# Swapping side chains on a nanobody against NADH-quinone oxidoreductase subunit C

Our target is bacterial NADH-quinone oxidoreductase subunit C.

Here is its sequence: MSLELNDTLQTLVDGLTENFSDKLIEVYQSSGDTFVRVEADSILEISKYLKKKQHFVFLCDVFGNDRYTSDERFEVVYNLMNLRTQTRVFIKVRVEEENPTLESVSSVWKAAGWNEREVYDMFGVRFENHPDLRRIFMPEDFEYFPMRKEFPLLGIPGSIELPNTTPDTE

And here is our starting nanobody, numbered sequentially along the chain: EVQLVESGGGLVQAGGSLRLSCVASGINRLLLYMAWYRQPPGNERDWVATIRVKSPEYADSVKGRFTVSRDNAKNTLYLQMNSLEPEDTATYYCWDYGKDIWGQGTLVTVSS

Structure prediction before any mutation:
């Protein structure tokens, strides 16, 4: 079974194949959406390309995913739109748990500044060259990241509301 | 939902050839970053070959004898194995790096 890409998406995939062949990891469709995963170290360069050469000028969202795996644990997803053709694509990158770092794309889409702070605050992914990378929802001195899968199991004040009758976490 | 199925293994005499196939099913995707590995009896899996968009790479032990290729219209990865040696005896697996999924393997036995 082959992909069914509209003209905008076919042009995008062809361009990535031609210009970023060593950075392109997977292209797939799920539930009517198109996903492209690229090497983490290429995210800024590919973002510039997507905006300037492919006209994906609108960043709808940036969100994180905790895959809870030993390798490439955290995934960051960029929801982009070419407004002229009303075409959406999701760009994905993965980072290691030990050093979860990406280049910020806030220089490409200003909206990324806030969204990257949300990902940092919830998952602990750091965004290099971000103009103001600091926590949003959690206190600045909070040592944990609430959207990591292990967080509810740690017994940290504020992570799980425990009844006064529960002796141990199981 | 995504599955990889290897085929084409069997018994072959030294110096012979086999062509392995790995068919991907249940997916709407390009086969971009794929590899072949092999597991000799009693040993760990060893890397054999990798194919990305344009550039195949090979382990030194198979370079010049094995060729990896891909047909995205058929969702199939191939491994052409020539000049087979008894040391090539192993279960051969295809690996889709993007989804981190493995096939179940196909056994190649090379007799002397």
């Amino acid at each position: 079974m082959s992909l069914e890409l509209n003209d905008t998406l076919q042009t995008l995939v062809d361009g990535l194949t031609e210009n970023f062949s060593d950075k392109l990891i997977e292209v797939y469709q799920s539930s009517g959406d198109t996903f492209v995963r690229v090497e983490a170290d290429s995210i800024l360069e590919i973002s510039k390309y997507l905006k300037k050469k492919q006209h994906f000028v609108f960043l709808c969202d940036v969100f994180g995913n905790d895959r809870y795996t030993s390798d490439e644990r955290f995934e960051v997803v960029y929801n982009l739109m070419n407004l002229r053709t009303q075409t959406r694509v999701f760009i994905k990158v993965r980072v290691e748990e030990e050093n979860p770092t990406l280049e910020s794309v806030s220089s490409v889409w200003k909206a990324a500044g806030w969204n990257e702070r949300e990902v940092y605050d919830m998952f602990g992914v750091r965004f290099e060259n971000h103009p103001d990378l600091r926590r949003i929802f959690m206190p600045e001195d909070f040592e944990y990241f609430p959207m990591r899968k292990e967080f509810p199991l740690l017994g940290i004040p504020g992570s799980i509301e425990l009844p006064n009758t529960t002796p141990d976490t199981e | 939902e995504v599955q990889l199925v290897e085929s084409g293994g069997g018994l072959v005499q030294a110096g012979g050839s086999l062509r392995l196939s790995c068919v991907a099913s249940g997916i709407n995707r390009l086969l971009l970053y794929m590899a072949w590995y092999r597991q000799p009896p009693g040993n760990e899996r060893d890397w054999v070959a990798t194919i990305r968009v344009k550039s195949p790479e090979y382990a030194d032990s198979v370079k010049g004898r094995f060729t990896v290729s891909r047909d995205n219209a058929k969702n199939t990865l191939y491994l052409q194995m020539n000049s087979l040696e008894p040391e090539d005896t192993a279960t051969y697996y295809c690996w889709d790096y993007g989804k981190d999924i493995w096939g179940q393997g196909t056994l190649v036995t090379v007799s002397s």

Every structure and binding effect here is computed rather than measured, so any of them may be mistaken.

## Round 1: K54Q

We begin in the binder's CDR2 loop, where K54 forms a salt bridge with target E18 and rests against S21. K54Q in the binder is predicted to weaken binding to the target.

The variant has no reliable pose, but we can infer that neutral glutamine gives up a useful attraction to E18. We keep the starting design.

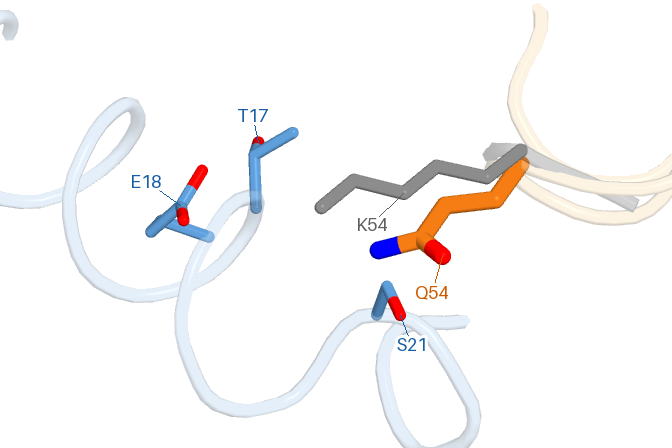
K54Q laid onto the earlier design's pose, with the old side chain gray, the new one orange, and target T17, E18 and S21 blue. The close-ups each come from a single predicted structure, whose polar contacts are dashed; the text goes by what most predictions agree on, which may be fewer bonds.

## Round 2: R52Q

In the same loop, binder R52 lies against target D22, hydrogen-bonds to its backbone and forms a salt bridge with E39. For R52Q, predicted affinity shows a large decline from the best design so far.

We cannot place this variant with confidence. Glutamine can donate hydrogen bonds, but it probably misses arginine's charge and reach.

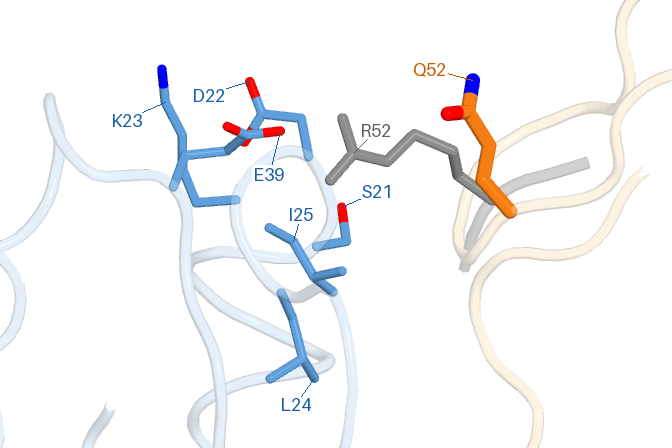
R52Q, with target residues including D22, L24 and E39.

## Round 3: L32W

Now to CDR1, where binder L32 nestles against target L24, I25, E26 and V27, a stretch running from a loop into a strand. If we introduce L32W, what we expect to see is much looser binding.

No dependable pose emerges. Both residues are hydrophobic, so the likely trouble is the bulk of tryptophan's double ring. Leucine stays.

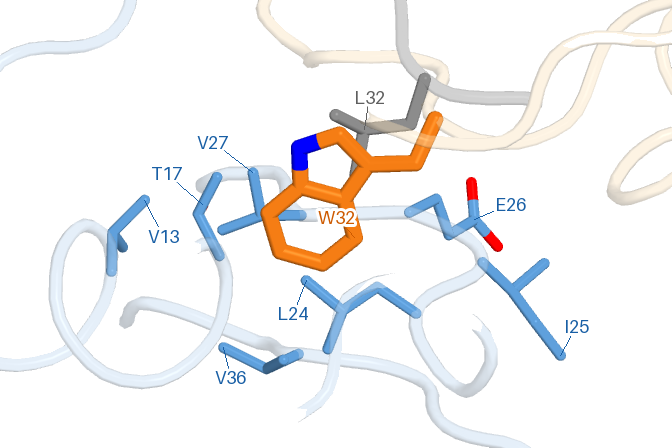
L32W, with target residues including L24, I25, E26 and V27.

## Round 4: R52M

Next we put methionine in place of binder R52, the link to target D22 and E39. R52M in the binder is predicted to weaken binding greatly.

The new contacts are uncertain. Methionine is long and flexible but cannot form a salt bridge, which suggests that length alone does not satisfy this acidic patch.

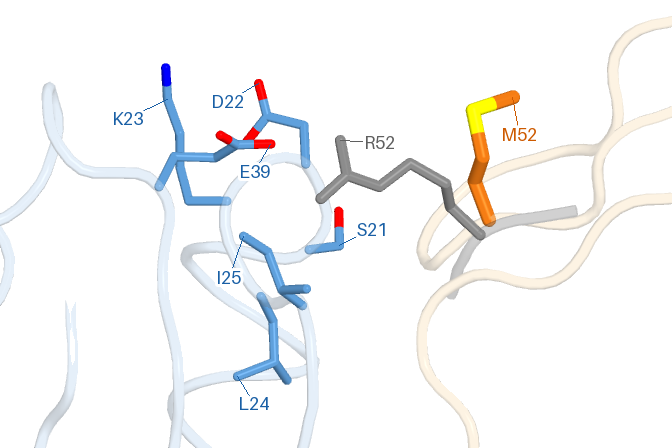
R52M laid onto the earlier design's pose, near target D22, K23 and E39.

## Round 5: R52T

Threonine offers a hydroxyl where binder R52 engages the target's D22 backbone and E39 side chain. For R52T, computed affinity falls far below that of the best design so far.

There is no trustworthy structure to inspect, but a short, neutral side chain presumably cannot span those partners. We hold on to arginine.

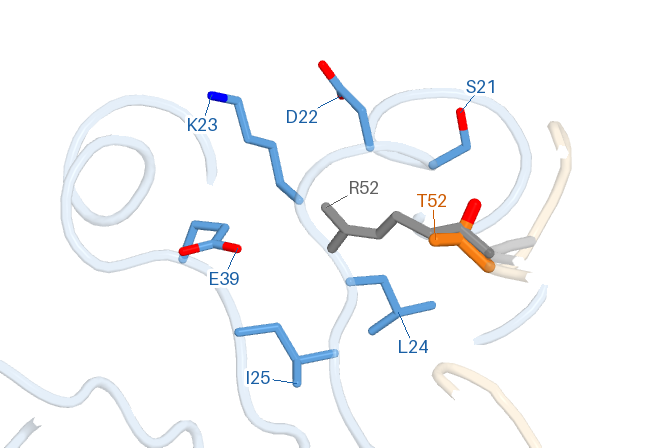
R52T, with the target stretch from S21 to I25 and E39.

## Round 6: L30R

Binder L30, in CDR1, touches target L3 and V27, and its backbone hydrogen-bonds to the backbone of V27. If we introduce L30R, what we expect to see is looser binding.

The pose is unresolved. A reasonable guess is that a charged group sits poorly among these nonpolar neighbours, so we leave the swap behind.

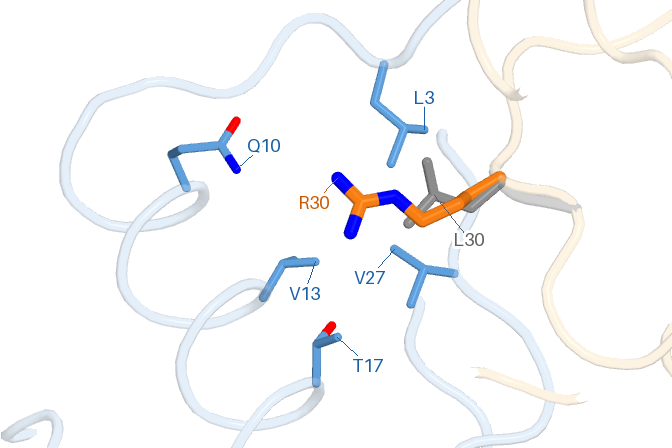
L30R, with target residues including L3, V13 and V27.

## Round 7: Y97N

Over in CDR3, binder Y97 leans on target I25, and we exchange it for asparagine. Y97N in the binder is predicted to weaken binding sharply.

We get no clear placement. Asparagine is small and polar, and it may offer too little nonpolar surface to cover isoleucine. Tyrosine remains.

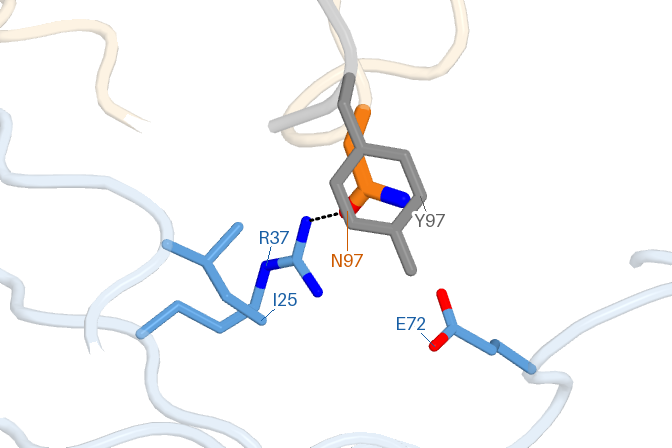
Y97N, with target I25, R37 and E72.

## Round 8: R52K

What about lysine for binder R52, with its hydrogen bond to target D22 and salt bridge to E39? For R52K, predicted affinity shows a steep decline from the best design so far.

Although the pose is uncertain, we can infer that positive charge is not enough. Arginine's flat guanidinium group reaches farther and donates hydrogen bonds over a wider span.

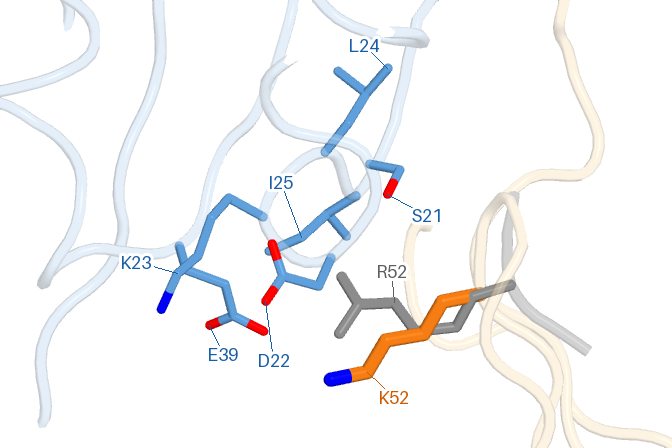
R52K, with target residues including D22, L24 and E39.

## Round 9: L30F

We return to binder L30, beside target L3 and V27, and try an aromatic ring. If we introduce L30F, what we expect to see is far looser binding.

The variant cannot be positioned reliably. Phenylalanine keeps the site nonpolar, so size or shape is the likelier problem.

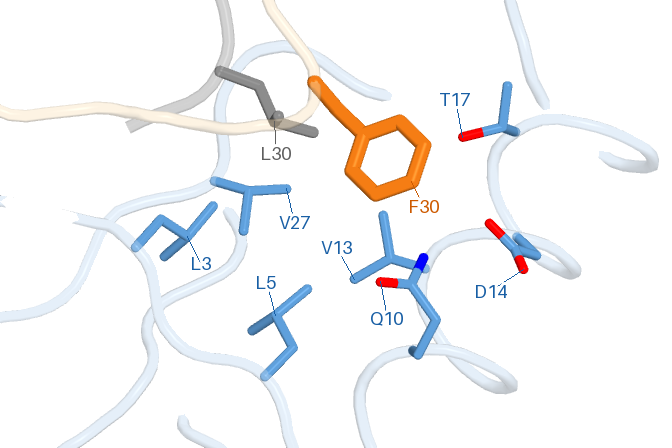
L30F, with target residues including L3, L5, V13 and V27.

## Round 10: L30Q

Glutamine is closer in size to binder L30 and brings an amide to its contact with target L3 and V27. L30Q in the binder is predicted to weaken binding.

Without a firm pose, we can only suggest that burying a polar group here is costly. The starting design is still the best design so far.

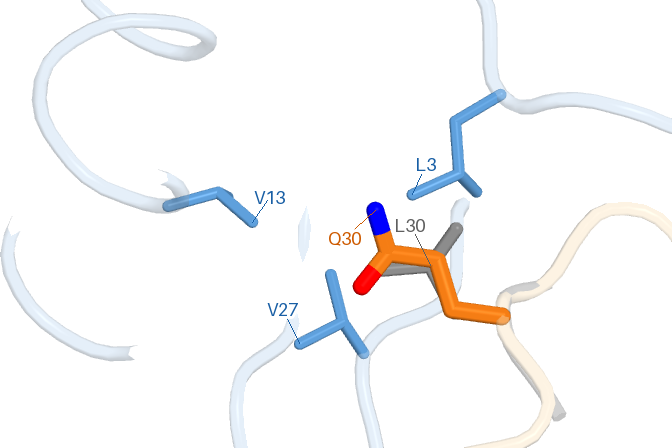
L30Q, with target L3, V13 and V27.

## Round 11: R29S

Next door in CDR1, binder R29 forms a salt bridge with target E26 and lies against Y28. For R29S, predicted affinity improves over the best design so far, and we carry the swap forward.

Serine still touches Y28 but gives up the salt bridge, while binder R52 gains close contact with target E39. These contacts do not fully explain the gain. Perhaps a small side chain lets the loop settle more easily along the target's strand.

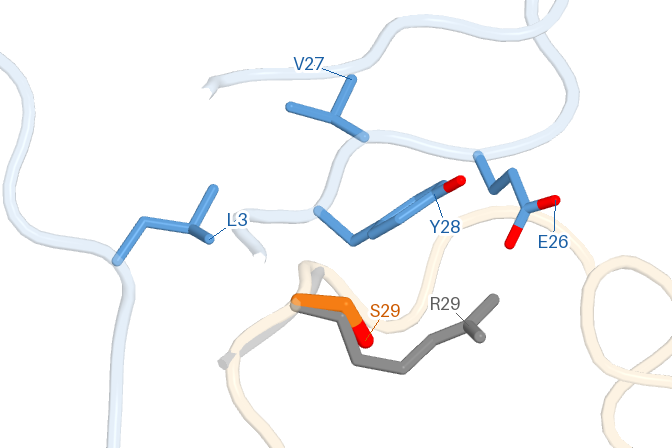
R29S, with target L3, E26, V27 and Y28.

## Round 12: L30F alongside S29

With S29 in place, we again put phenylalanine at binder L30, which still touches target L3 and V27. If we introduce L30F here, what we expect to see is looser binding.

The modelled ring keeps those contacts and also reaches target L5 and V13, with the backbone hydrogen bond to V27 intact. So touching more of the target need not help. The ring may fit awkwardly, though the contacts do not show why. We keep leucine.

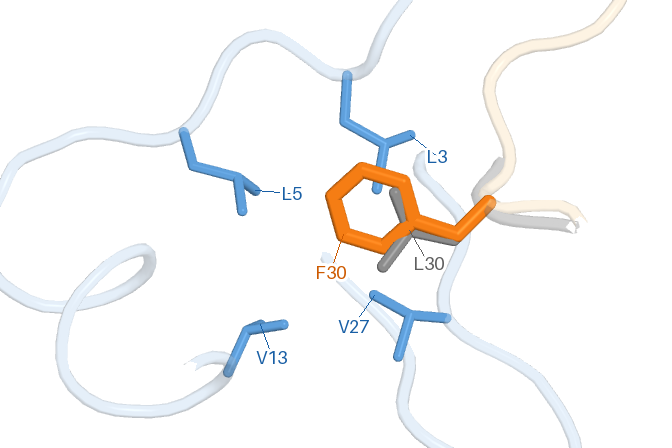
L30F, with target L3, L5, V13 and V27.

## Round 13: R52Y

Binder R52 now hydrogen-bonds to the backbones of target D22 and L24, and it presses against D22 and its salt-bridge partner E39. R52Y in the binder is predicted to weaken binding severely.

No convincing pose results. Tyrosine's rigid, neutral ring probably cannot reproduce that polar network, so arginine stays.

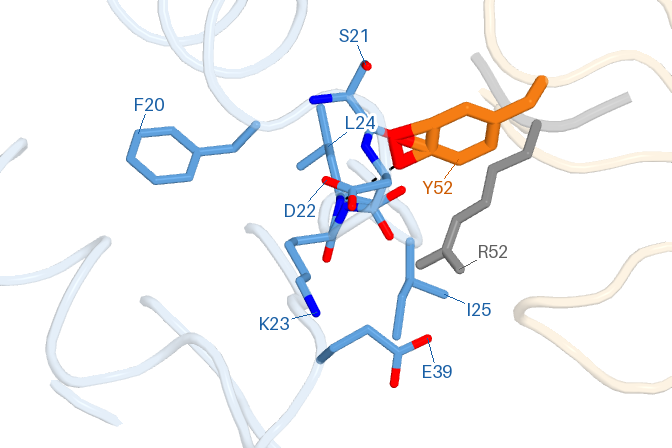
R52Y, with target residues including D22, L24 and E39.

## Round 14: D100E

Binder D100, in CDR3, has no consistent contact with the target, and glutamate lengthens it by one carbon. For D100E, computed affinity rises above that of the best design so far, so this swap joins R29S.

E100 forms a salt bridge with target R67, although it also sits near the negative charge of target E72. Binder L32 and Y97 both lose their close contact with target I25. The extra reach to R67 plausibly outweighs those costs.

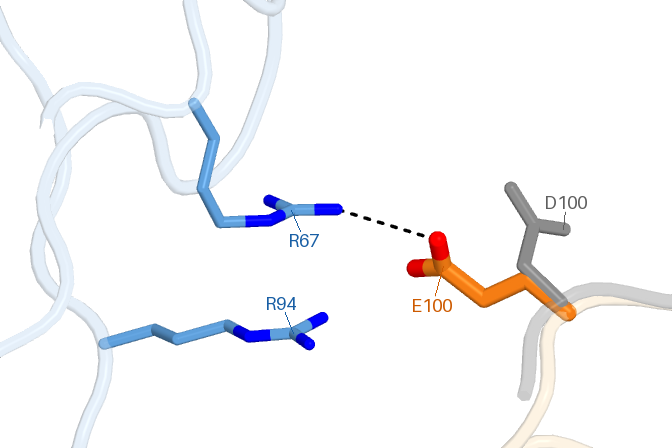
D100E, with target R67 and R94.

## Round 15: Y97K

Binder Y97 now only grazes target I25 and R37. If we introduce Y97K, what we expect to see is roughly steady binding, and the best design so far keeps its tyrosine.

Lysine rests on target I25 and forms a salt bridge with E72, but comes near positively charged R37. Binder L32 gains contact and a backbone hydrogen bond with target I25, and binder E100 pairs with target R94. Meanwhile, binder N28 and L30 lose contact with target L3, and L30 no longer sits snugly on target V27. The gains and losses appear to cancel.

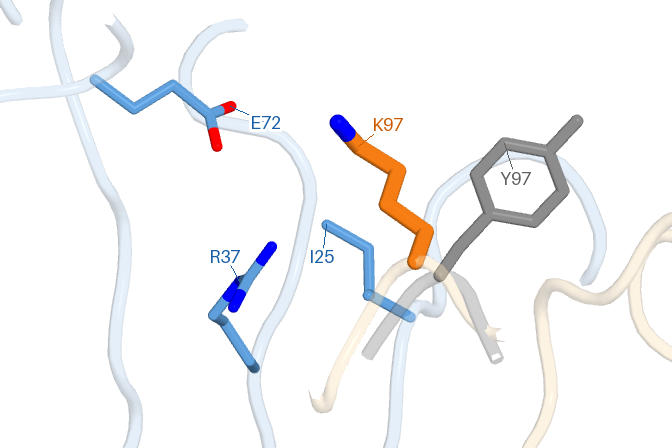
Y97K, with target I25, R37 and E72.

## Round 16: S29I

Binder S29 sits against target Y28, and isoleucine offers that ring a larger, nonpolar partner. S29I in the binder is predicted to weaken binding greatly, so we retain serine.

Isoleucine still touches Y28, and binder L32 gains a backbone hydrogen bond with target I25. However, binder N28 loses contact with target L3, and binder L30 and L32 lose their packing against target V27. The branched side chain may push the loop out of its preferred position.

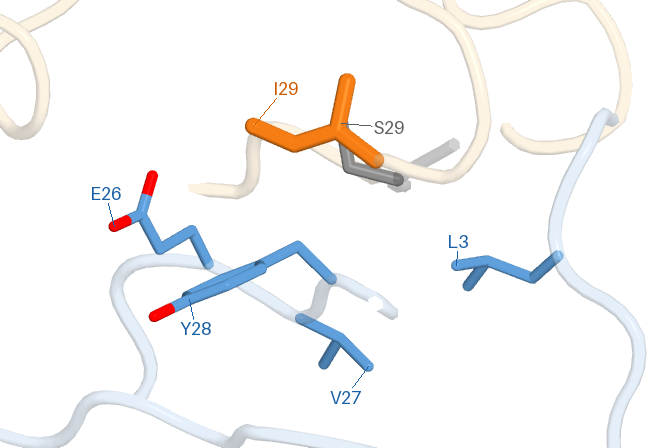
S29I, with target L3, E26, V27 and Y28.

## The design with R29S and D100E

Our best design overall carries R29S and D100E. It is predicted to bind far better than the start, with moderate confidence in the modelled interface.

Here is its sequence: EVQLVESGGGLVQAGGSLRLSCVASGINSLLLYMAWYRQPPGNERDWVATIRVKSPEYADSVKGRFTVSRDNAKNTLYLQMNSLEPEDTATYYCWDYGKEIWGQGTLVTVSS

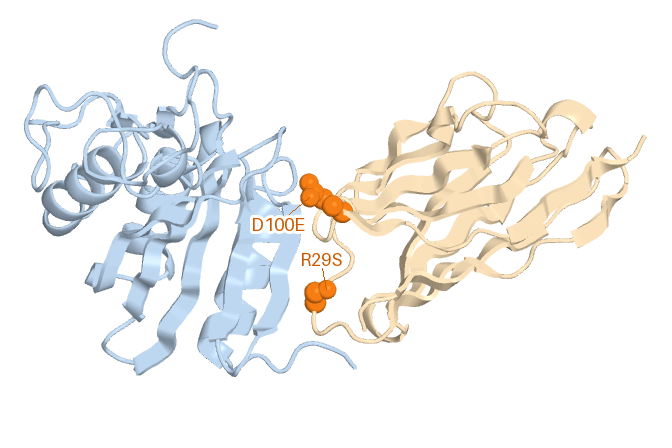
The whole final complex, with the target pale blue, the binder pale orange, and the R29S and D100E side chains as orange spheres.

So what does this target want? In CDR1, the predictions favor a loop lying along the target's strand, with backbone hydrogen bonds from binder N28 to target Q29 and from binder L30 to target V27. They favor a small serine at binder position 29 over arginine or isoleucine, and leucines at 30 and 32 against the surface around target V27.

In CDR2, they favor arginine at 52, linking target E39 to the backbones of D22 and L24, while the untested V53 rests on target T17, S21 and L24. Lysine is preferred to glutamine at 54, although its salt bridge to target E18 is absent from the final model.

In CDR3, they favor glutamate at 100, long enough to reach target R67, alongside binder G98's backbone hydrogen bond to target R37 and binder K99's salt bridge to target E26. Position 97 accepts tyrosine or, with E100 present, lysine, both of which offer nonpolar surface.

Finally, the predictions steer us away from replacing binder R52, even with lysine, from aromatic bulk at 30 or 32, from polar or charged side chains at 30, from isoleucine at 29, and from asparagine at 97.